Client: What surface of the target does this antibody Fv cover?

Consultant: The target is bacterial large ribosomal subunit protein uL29. The Fv covers its N-terminal segment and the neighbouring helical faces, where leucines lie among charged side chains. All structures and binding effects here are predicted, not measured.

Client: These are the sequences, numbered sequentially along each chain rather than by an antibody scheme.

Target: MPKAKELRDQSKEELQALYTDLSKEIFELRNELKTTRKLEKPHLIQLKKRDRARVLTVLQEKKA

Starting Fv: VH: QVQLVQSGAEVKKPGASVKVSCKASGYNFLTYNMHWVRQAPGQGLEWMGRIFPRFGKKKYAPRLQDRVTMTRDTSTSTVYMELSSLRSEDTAVYYCARSELTDPSLDYWGQGTTVTVSS VL: DVVMTQSPLSLPVTLGQPASISCKSSQSLLDSEGINYLNWFQQRPGQSPRRLIYEASYRSSGVPDRFSGSGSGTDFTLKISRVEAEDVGVYYCMQSYSDLLTFGQGTRLEIK

Predicted complex (target, then binder):
Amino acid sequence: MPKAKELRDQSKEELQALYTDLSKEIFELRNELKTTRKLEKPHLIQLKKRDRARVLTVLQEKKA
Amino acid sequence: QVQLVQSGAEVKKPGASVKVSCKASGYNFLTYNMHWVRQAPGQGLEWMGRIFPRFGKKKYAPRLQDRVTMTRDTSTSTVYMELSSLRSEDTAVYYCARSELTDPSLDYWGQGTTVTVSS
Amino acid sequence: DVVMTQSPLSLPVTLGQPASISCKSSQSLLDSEGINYLNWFQQRPGQSPRRLIYEASYRSSGVPDRFSGSGSGTDFTLKISRVEAEDVGVYYCMQSYSDLLTFGQGTRLEIK
């Protein structure tokens, strides 16, 4: 897992791209669960949301 | 289907370098870490380091950081591990393995690449 | 570095009997959200390692339910309720709490 320190080394543009990718993956997992009623890793949506929240925190730090 | 396909076996002399590749398919290459783990004959598993392909950021095991280099090619979804100044104790099977960003649990492994270092 | 200590290192078991492998870490693997970053792997003879258990107790897809993981903090256990011939191999625990991943020494499971 990238720590907040590693995220702070990246540009806003790269962090925005990562945020977008994580959001797409969360959306796809929600659709998979809705369609098949099954996920291999039941916590995966929660874990990706945690990653995305950390990216958002660093993005907001860079706005200040 | 997640697949990690590694390059073929290598035989090297002491002092040389080796570069092993790992081609990923079946998932978003840019949002997962890729790790390298090696196993000397009859020995356990040793973590060598990882790369995050989106940023190209690396973390290396301290014992190896002066000799190991990890790179990636995002256009071919391939990671590379290069180990320089080879010694006989570097003889091992080298594995790539994928992990989630949040949970680095090495959920899929490549088939392994045997590197033999002999004088 | 987080040191991972497995016991036993060699585990001969009679077919159909239970097996238990201990893994202890030199520091807690439990995060503030209650996740234990402890993983178990199986390596059959001549094969790549295969993940069995992640987050201490979750089975990977395709892993039989006779495998279970338990524990928290520094003490973890992998159990096989009824050993089968295909379970022969070496079992490793690995911590993924630290940026520097570390494995236990391995436990060789054999049919006696």
């Amino acid at each position: 897992m990238p720590k907040a320190k590693e995220l702070r080394d990246q540009s806003k543009e790269e962090l925005q791209a990562l945020y977008t990718d994580l959001s797409k993956e969360i959306f796809e997992l929600r659709n998979e669960l809705k369609t098949t009623r099954k996920l291999e890793k039941p916590h995966l949506i929660q874990l990706k949301k945690r990653d995305r929240a950390r990216v958002l925190t660093v993005l907001q730090e860079k706005k200040a | 289907q997640v697949q990690l396909v590694q390059s073929g076996a290598e035989v090297k002399k002491p002092g040389a370098s080796v570069k092993v590749s790992c081609k990923a398919s079946g998932y978003n290459f840019l949002t997962y870490n890729m790790h390298w783990v090696r196993q000397a004959p009859g020995q356990g598993l040793e973590w060598m380091g990882r790369i995050f392909p989106r940023f190209g950021k690396k973390k290396y095991a301290p014992r190896l950081q002066d000799r190991v280099t990890m790179t990636r090619d995002t256009s071919t979804s391939t990671v590379y591990m290069e180990l320089s100044s080879l010694r006989s104790e570097d003889t091992a099977v080298y594995y790539c393995a994928r992990s989630e960003l949040t949970d680095p649990s090495l959920d899929y492994w490549g088939q392994g690449t045997t590197v033999t270092v002999s004088s | 570095d987080v040191v991972m200590t497995q016991s036993p290192l060699s585990l001969p078991v009679t077919l159909g009997q239970p097996a238990s492998i201990s893994c202890k870490s030199s520091q807690s693997l439990l995060d503030s959200e209650g996740i234990n970053y402890l993983n178990w792997f199986q390596q059959r003879p001549g094969q790549s390692p295969r993940r069995l258990i992640y987050e201490a107790s979750y089975r990977s897809s395709g892993v039989p339910d006779r495998f279970s993981g338990s524990g928290s903090g520094t003490d973890f256990t992998l159990k096989i309720s009824r050993v089968e011939a295909e379970d022969v191999g070496v079992y490793y625990c690995m911590q993924s709490y630290s940026d520097l991943l570390t494995f236990g020494q391995g436990t060789r499971l054999e049919i006696k």

What does VH T31L/D103H do?

Consultant: T31 in CDR-H1 rests against target D21 and E25 and hydrogen-bonds to E25, while D103 in CDR-H3 grazes target L47. Predicted affinity rises, and this mutant becomes the parent, the design that receives further substitutions. L31 spans target D21, L22 and E25, and VH Y32 now hydrogen-bonds to E25 as VH N28 lets go. H103 meets target L47 and hydrogen-bonds to target R50. Covering nonpolar L22 may help, but either substitution could be responsible.

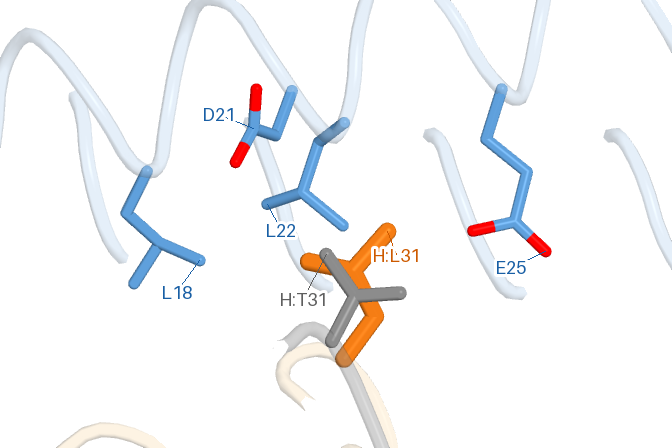
VH T31L, with the old side chain gray, the new one orange, and target L18, D21, L22 and E25 blue. In every panel, a dashed line is a polar contact in that particular model; the text goes by what most predictions agree on, which may be fewer bonds.

Client: And VL Y54L/S61H?

Consultant: Framework Y54 lies against target H43, and the backbone of S61 in CDR-L2 hydrogen-bonds to target E40. The mutant ranks about level with the parent, which stays. L54 still meets H43 and H61 leans on E40, apparently an even exchange.

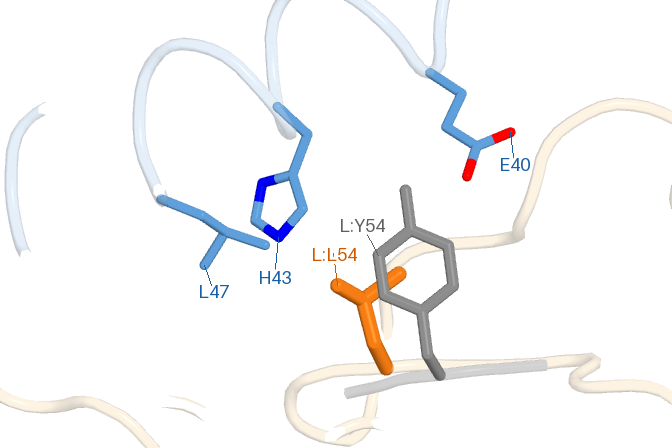
VL Y54L beside target E40, H43 and L47.

Client: What about VH R54A?

Consultant: This CDR-H2 arginine lies on target L18 and forms a salt bridge with target D21. Predicted affinity falls. Alanine makes no lasting contact, suggesting that arginine's reach and charge suit a leucine with an acid beside it.

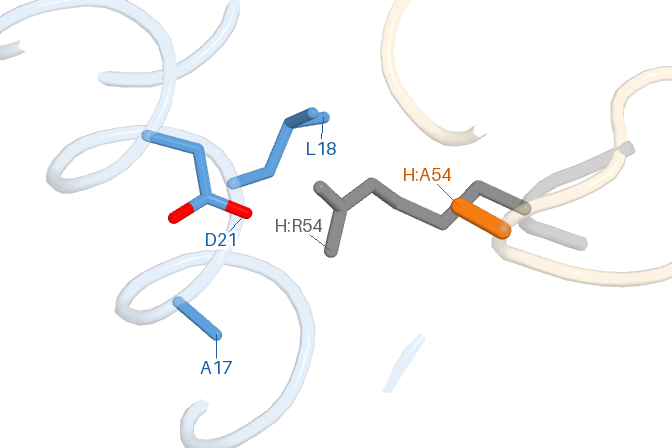
VH R54A with target A17, L18 and D21.

Client: How does VH G56N fare?

Consultant: G56 in CDR-H2 has no stable contact with the target. The ranking is essentially unchanged, so glycine stays. VH F55 picks up target P2, but the asparagine itself engages nothing, probably why it matters little.

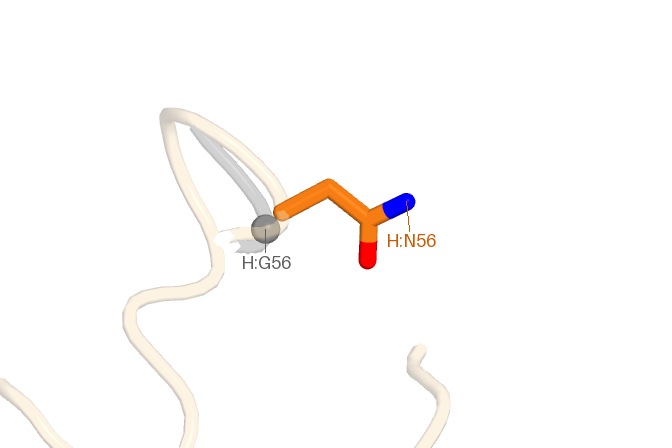
VH G56N, with no target residue near enough to draw.

Client: What happens with VH T102R and VL S61R together?

Consultant: T102 in CDR-H3 hydrogen-bonds to target D51 through both backbone and side chain, and S61 has its backbone bond to target E40. This mutant ranks lower. R61 keeps that bond. R102 forms a salt bridge with D51 but approaches the positive target R54, and the bridge from VH R50 to target E6 disappears. Repulsion and lost hydrogen bonds may outweigh the new charge pair, though the substitutions are not separated.

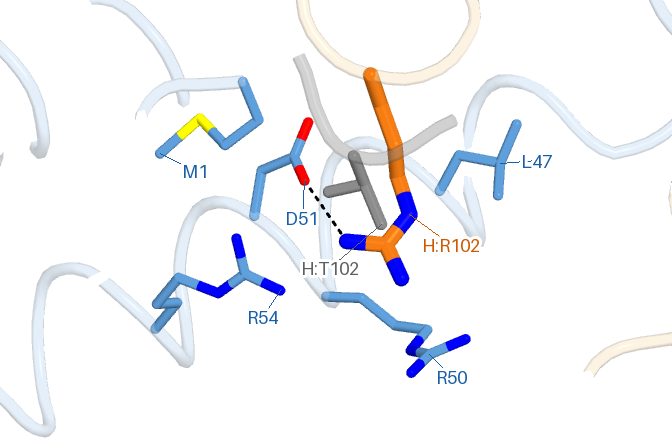
VH T102R among target M1, L47, R50, D51 and R54.

Client: And VH L101Y?

Consultant: L101 in CDR-H3 touches target M1, P2 and D51, with a backbone-to-backbone hydrogen bond to M1. Predicted affinity holds about steady, and the parent keeps leucine. Tyrosine retains P2 and D51 and trades M1 for target L18, so the site seems to have room for a ring without rewarding it.

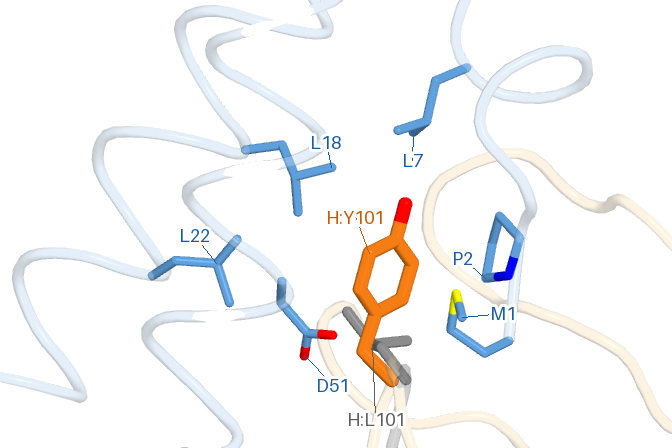
VH L101Y with target M1, P2, L18 and D51.

Client: What of VH L31G/T102R?

Consultant: L31 covers target D21, L22 and E25, and T102 holds target D51. Predicted affinity falls sharply. No reliable bound arrangement emerges, so the new contacts are unknown. Glycine presumably gives up leucine's packing, adding to any cost of the arginine.

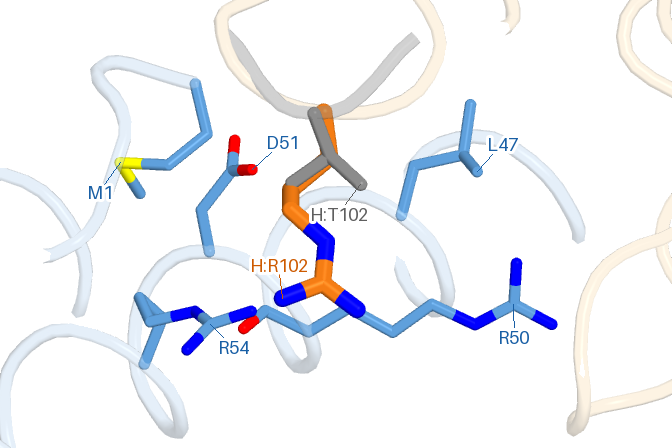
VH T102R laid onto the earlier design's pose, near target M1, L47, R50, D51 and R54.

Client: And VH L31H by itself?

Consultant: It replaces the same leucine over target D21, L22 and E25. The mutant ranks far lower and cannot be placed on the target with confidence. This isolates position 31, where a rigid, polar ring is probably a poor stand-in for an aliphatic chain.

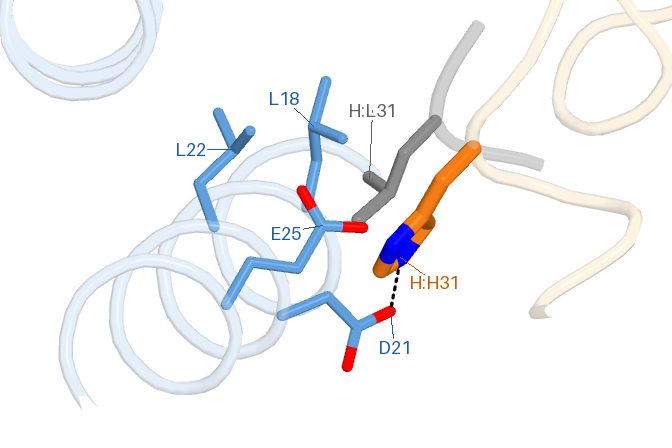
VH L31H facing target L18, D21, L22 and E25.

Client: What does VH R54Q/F55N do?

Consultant: VH R54 engages target L18 and D21, while its CDR-H2 neighbour F55 nestles against target L7, Q10 and L18. Predicted affinity falls, and the binding geometry is uncertain. Neutral amides plausibly supply neither the charge nor the broad nonpolar face they replace.

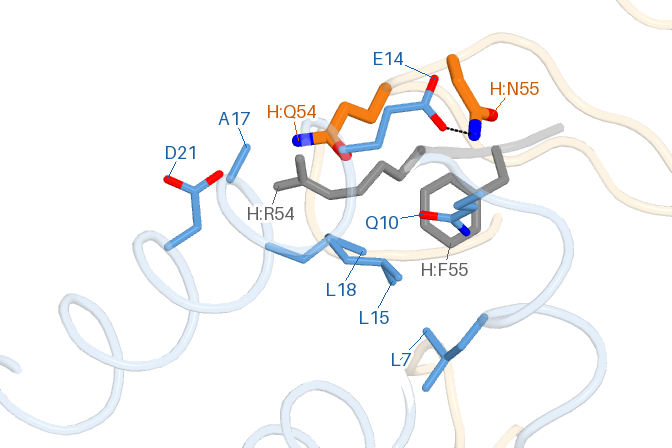
VH R54Q/F55N near target L7, Q10, L18 and D21.

Client: How about VH L31N/F55L?

Consultant: L31 sits on target D21, L22 and E25, and F55 on target L7, Q10 and L18. The pair ranks lower than the parent. N31 hydrogen-bonds to E25 but misses L22, and L55 touches target Q10 and E14 instead of the leucines. Lost hydrophobic contact is a likely cause, although the Fv also shifts and rearranges its VL contacts.

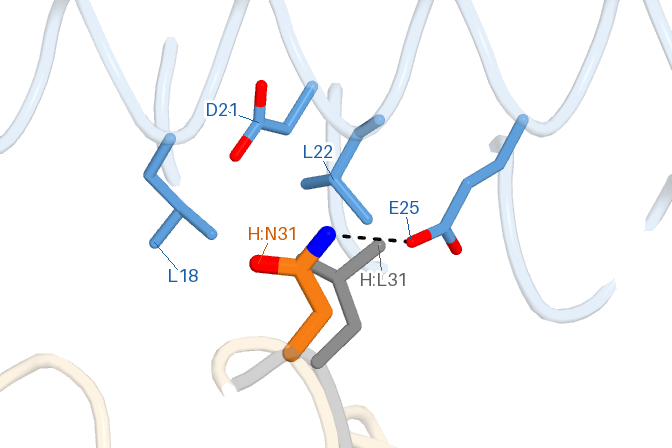
VH L31N beside target L18, D21, L22 and E25.

Client: And VH F52G/R54H?

Consultant: F52 in CDR-H2 touches target P2, and VH R54 spans target L18 and D21. There is a large fall in predicted affinity, with no trustworthy model of the complex. Removing a ring and most of the positive charge together may leave this loop with little grip.

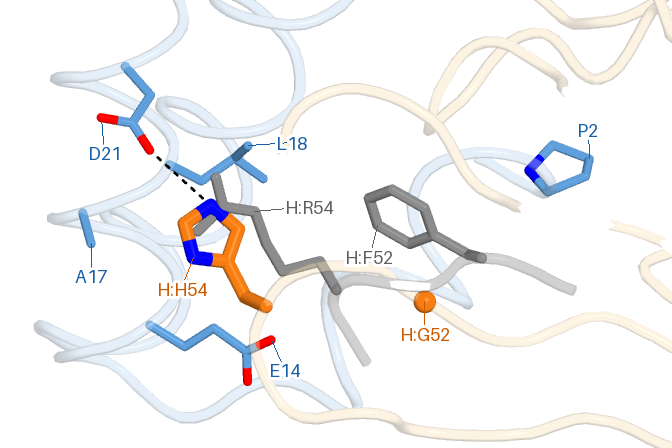
VH F52G/R54H with target P2, E14, A17, L18 and D21.

Client: What happens with VH N33L/E100F?

Consultant: N33 in CDR-H1 only brushes target M1, and E100 in CDR-H3 forms a salt bridge with target K48. The mutant ranks higher and becomes the parent. F100 lies across target L44, L47, K48 and D51, while L33 has no persistent contact. VH L101 gains a backbone hydrogen bond to D51, and VL E33 loses its bridge to target R50. A ring may suit the leucines and lysine's hydrocarbon stem better than a carboxylate, but L33 could contribute too.

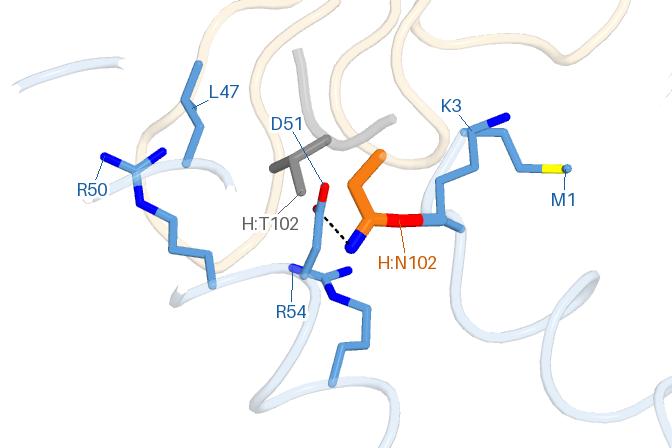
VH T102N near target M1, K3, L47, R50, D51 and R54.



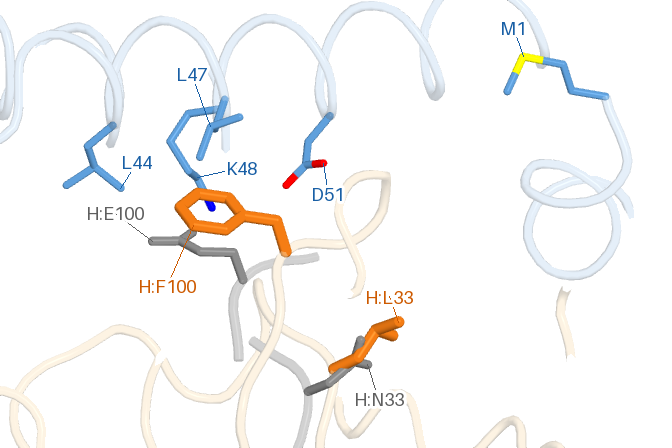
VH N33L/E100F with target M1, L44, L47, K48 and D51.

Client: How does VH F55N/T102N, which precedes that mutant, compare with the earlier parent?

Consultant: There F55 contacts target L7, Q10 and L18, and T102 hydrogen-bonds to target D51. It ranks far lower and is not kept. With no dependable bound structure, the contacts cannot say which substitution costs more.

Client: Back on the current parent, what about VH K57L?

Consultant: K57 in CDR-H2 forms a salt bridge with target D9. Predicted affinity rises, making this mutant the parent. L57 settles against target P2 and E6, VH F52 gains P2, and VH F55 gains target L7 and L15. Closer nonpolar packing across the loop seems worth more than the salt bridge.

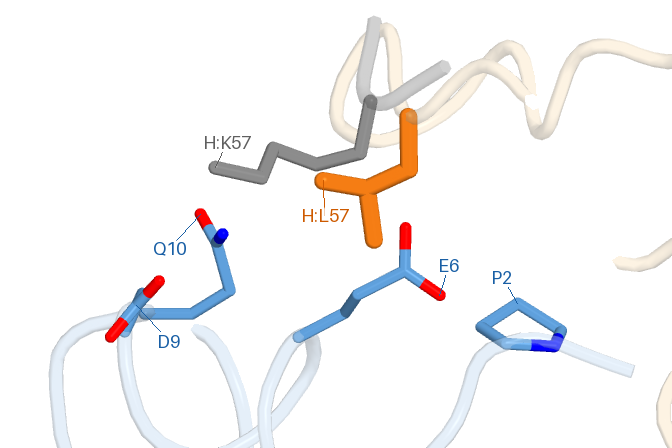
VH K57L beside target P2, E6, D9 and Q10.

Client: And VH H103D with VL I35T?

Consultant: In this parent H103 rests on target L47, and I35 in CDR-L1 on target R50. The mutant ranks higher, and both substitutions are kept. D103, the starting residue again, still meets L47, T35 only skims R50, and VH T102 now reaches that arginine. A negative charge may suit its surroundings, but the contacts do not clearly explain the gain.

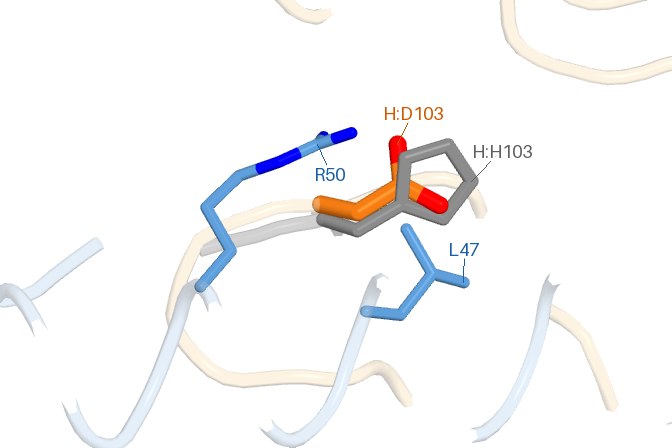
VH H103D with target L47 and R50.

Client: Which design is best overall?

Consultant: The one with VH T31L/N33L/K57L/E100F and VL I35T. It ranks far higher than the start, and its interface is predicted with confidence.

Final design: VH: QVQLVQSGAEVKKPGASVKVSCKASGYNFLLYLMHWVRQAPGQGLEWMGRIFPRFGLKKYAPRLQDRVTMTRDTSTSTVYMELSSLRSEDTAVYYCARSFLTDPSLDYWGQGTTVTVSS VL: DVVMTQSPLSLPVTLGQPASISCKSSQSLLDSEGTNYLNWFQQRPGQSPRRLIYEASYRSSGVPDRFSGSGSGTDFTLKISRVEAEDVGVYYCMQSYSDLLTFGQGTRLEIK

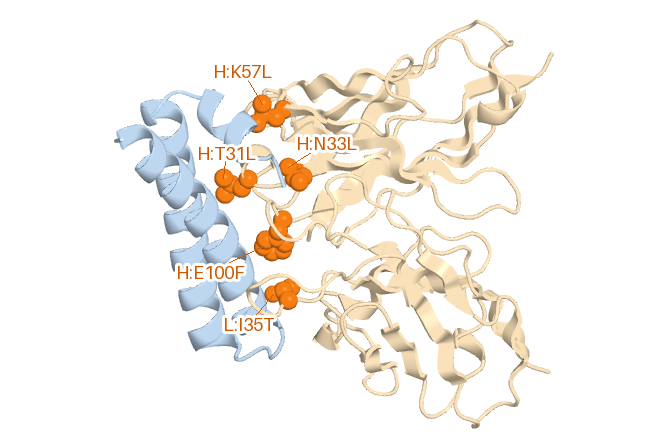
The whole final complex, with the target pale blue, the binder pale orange and side chains that differ from the start as orange spheres.

Client: So what does this target want from a binder?

Consultant: The predictions favor hydrophobic coverage of its leucines, mostly by VH, with well-placed polar anchors. That means leucine at VH 31 over target L22, an aromatic ring at VH 55 against target L7, L15 and L18, and leucine at VH 57 by the N-terminal segment. Phenylalanine at VH 100 over target L44 and L47 also appears favorable, though the evidence at 55 and 100 comes from paired substitutions. For anchors, they favor arginine at VH 54 facing target D21, and probably a small hydrogen-bonding threonine at VH 102 on target D51.

They disfavor histidine at VH 31 and alanine at VH 54. Combinations that put glycine or asparagine at VH 31, remove the rings at VH 52 or 55, or enlarge VH 102 also rank lower. A salt bridge is not automatically worth keeping, since beside a nonpolar patch the predictions can prefer a side chain that covers it.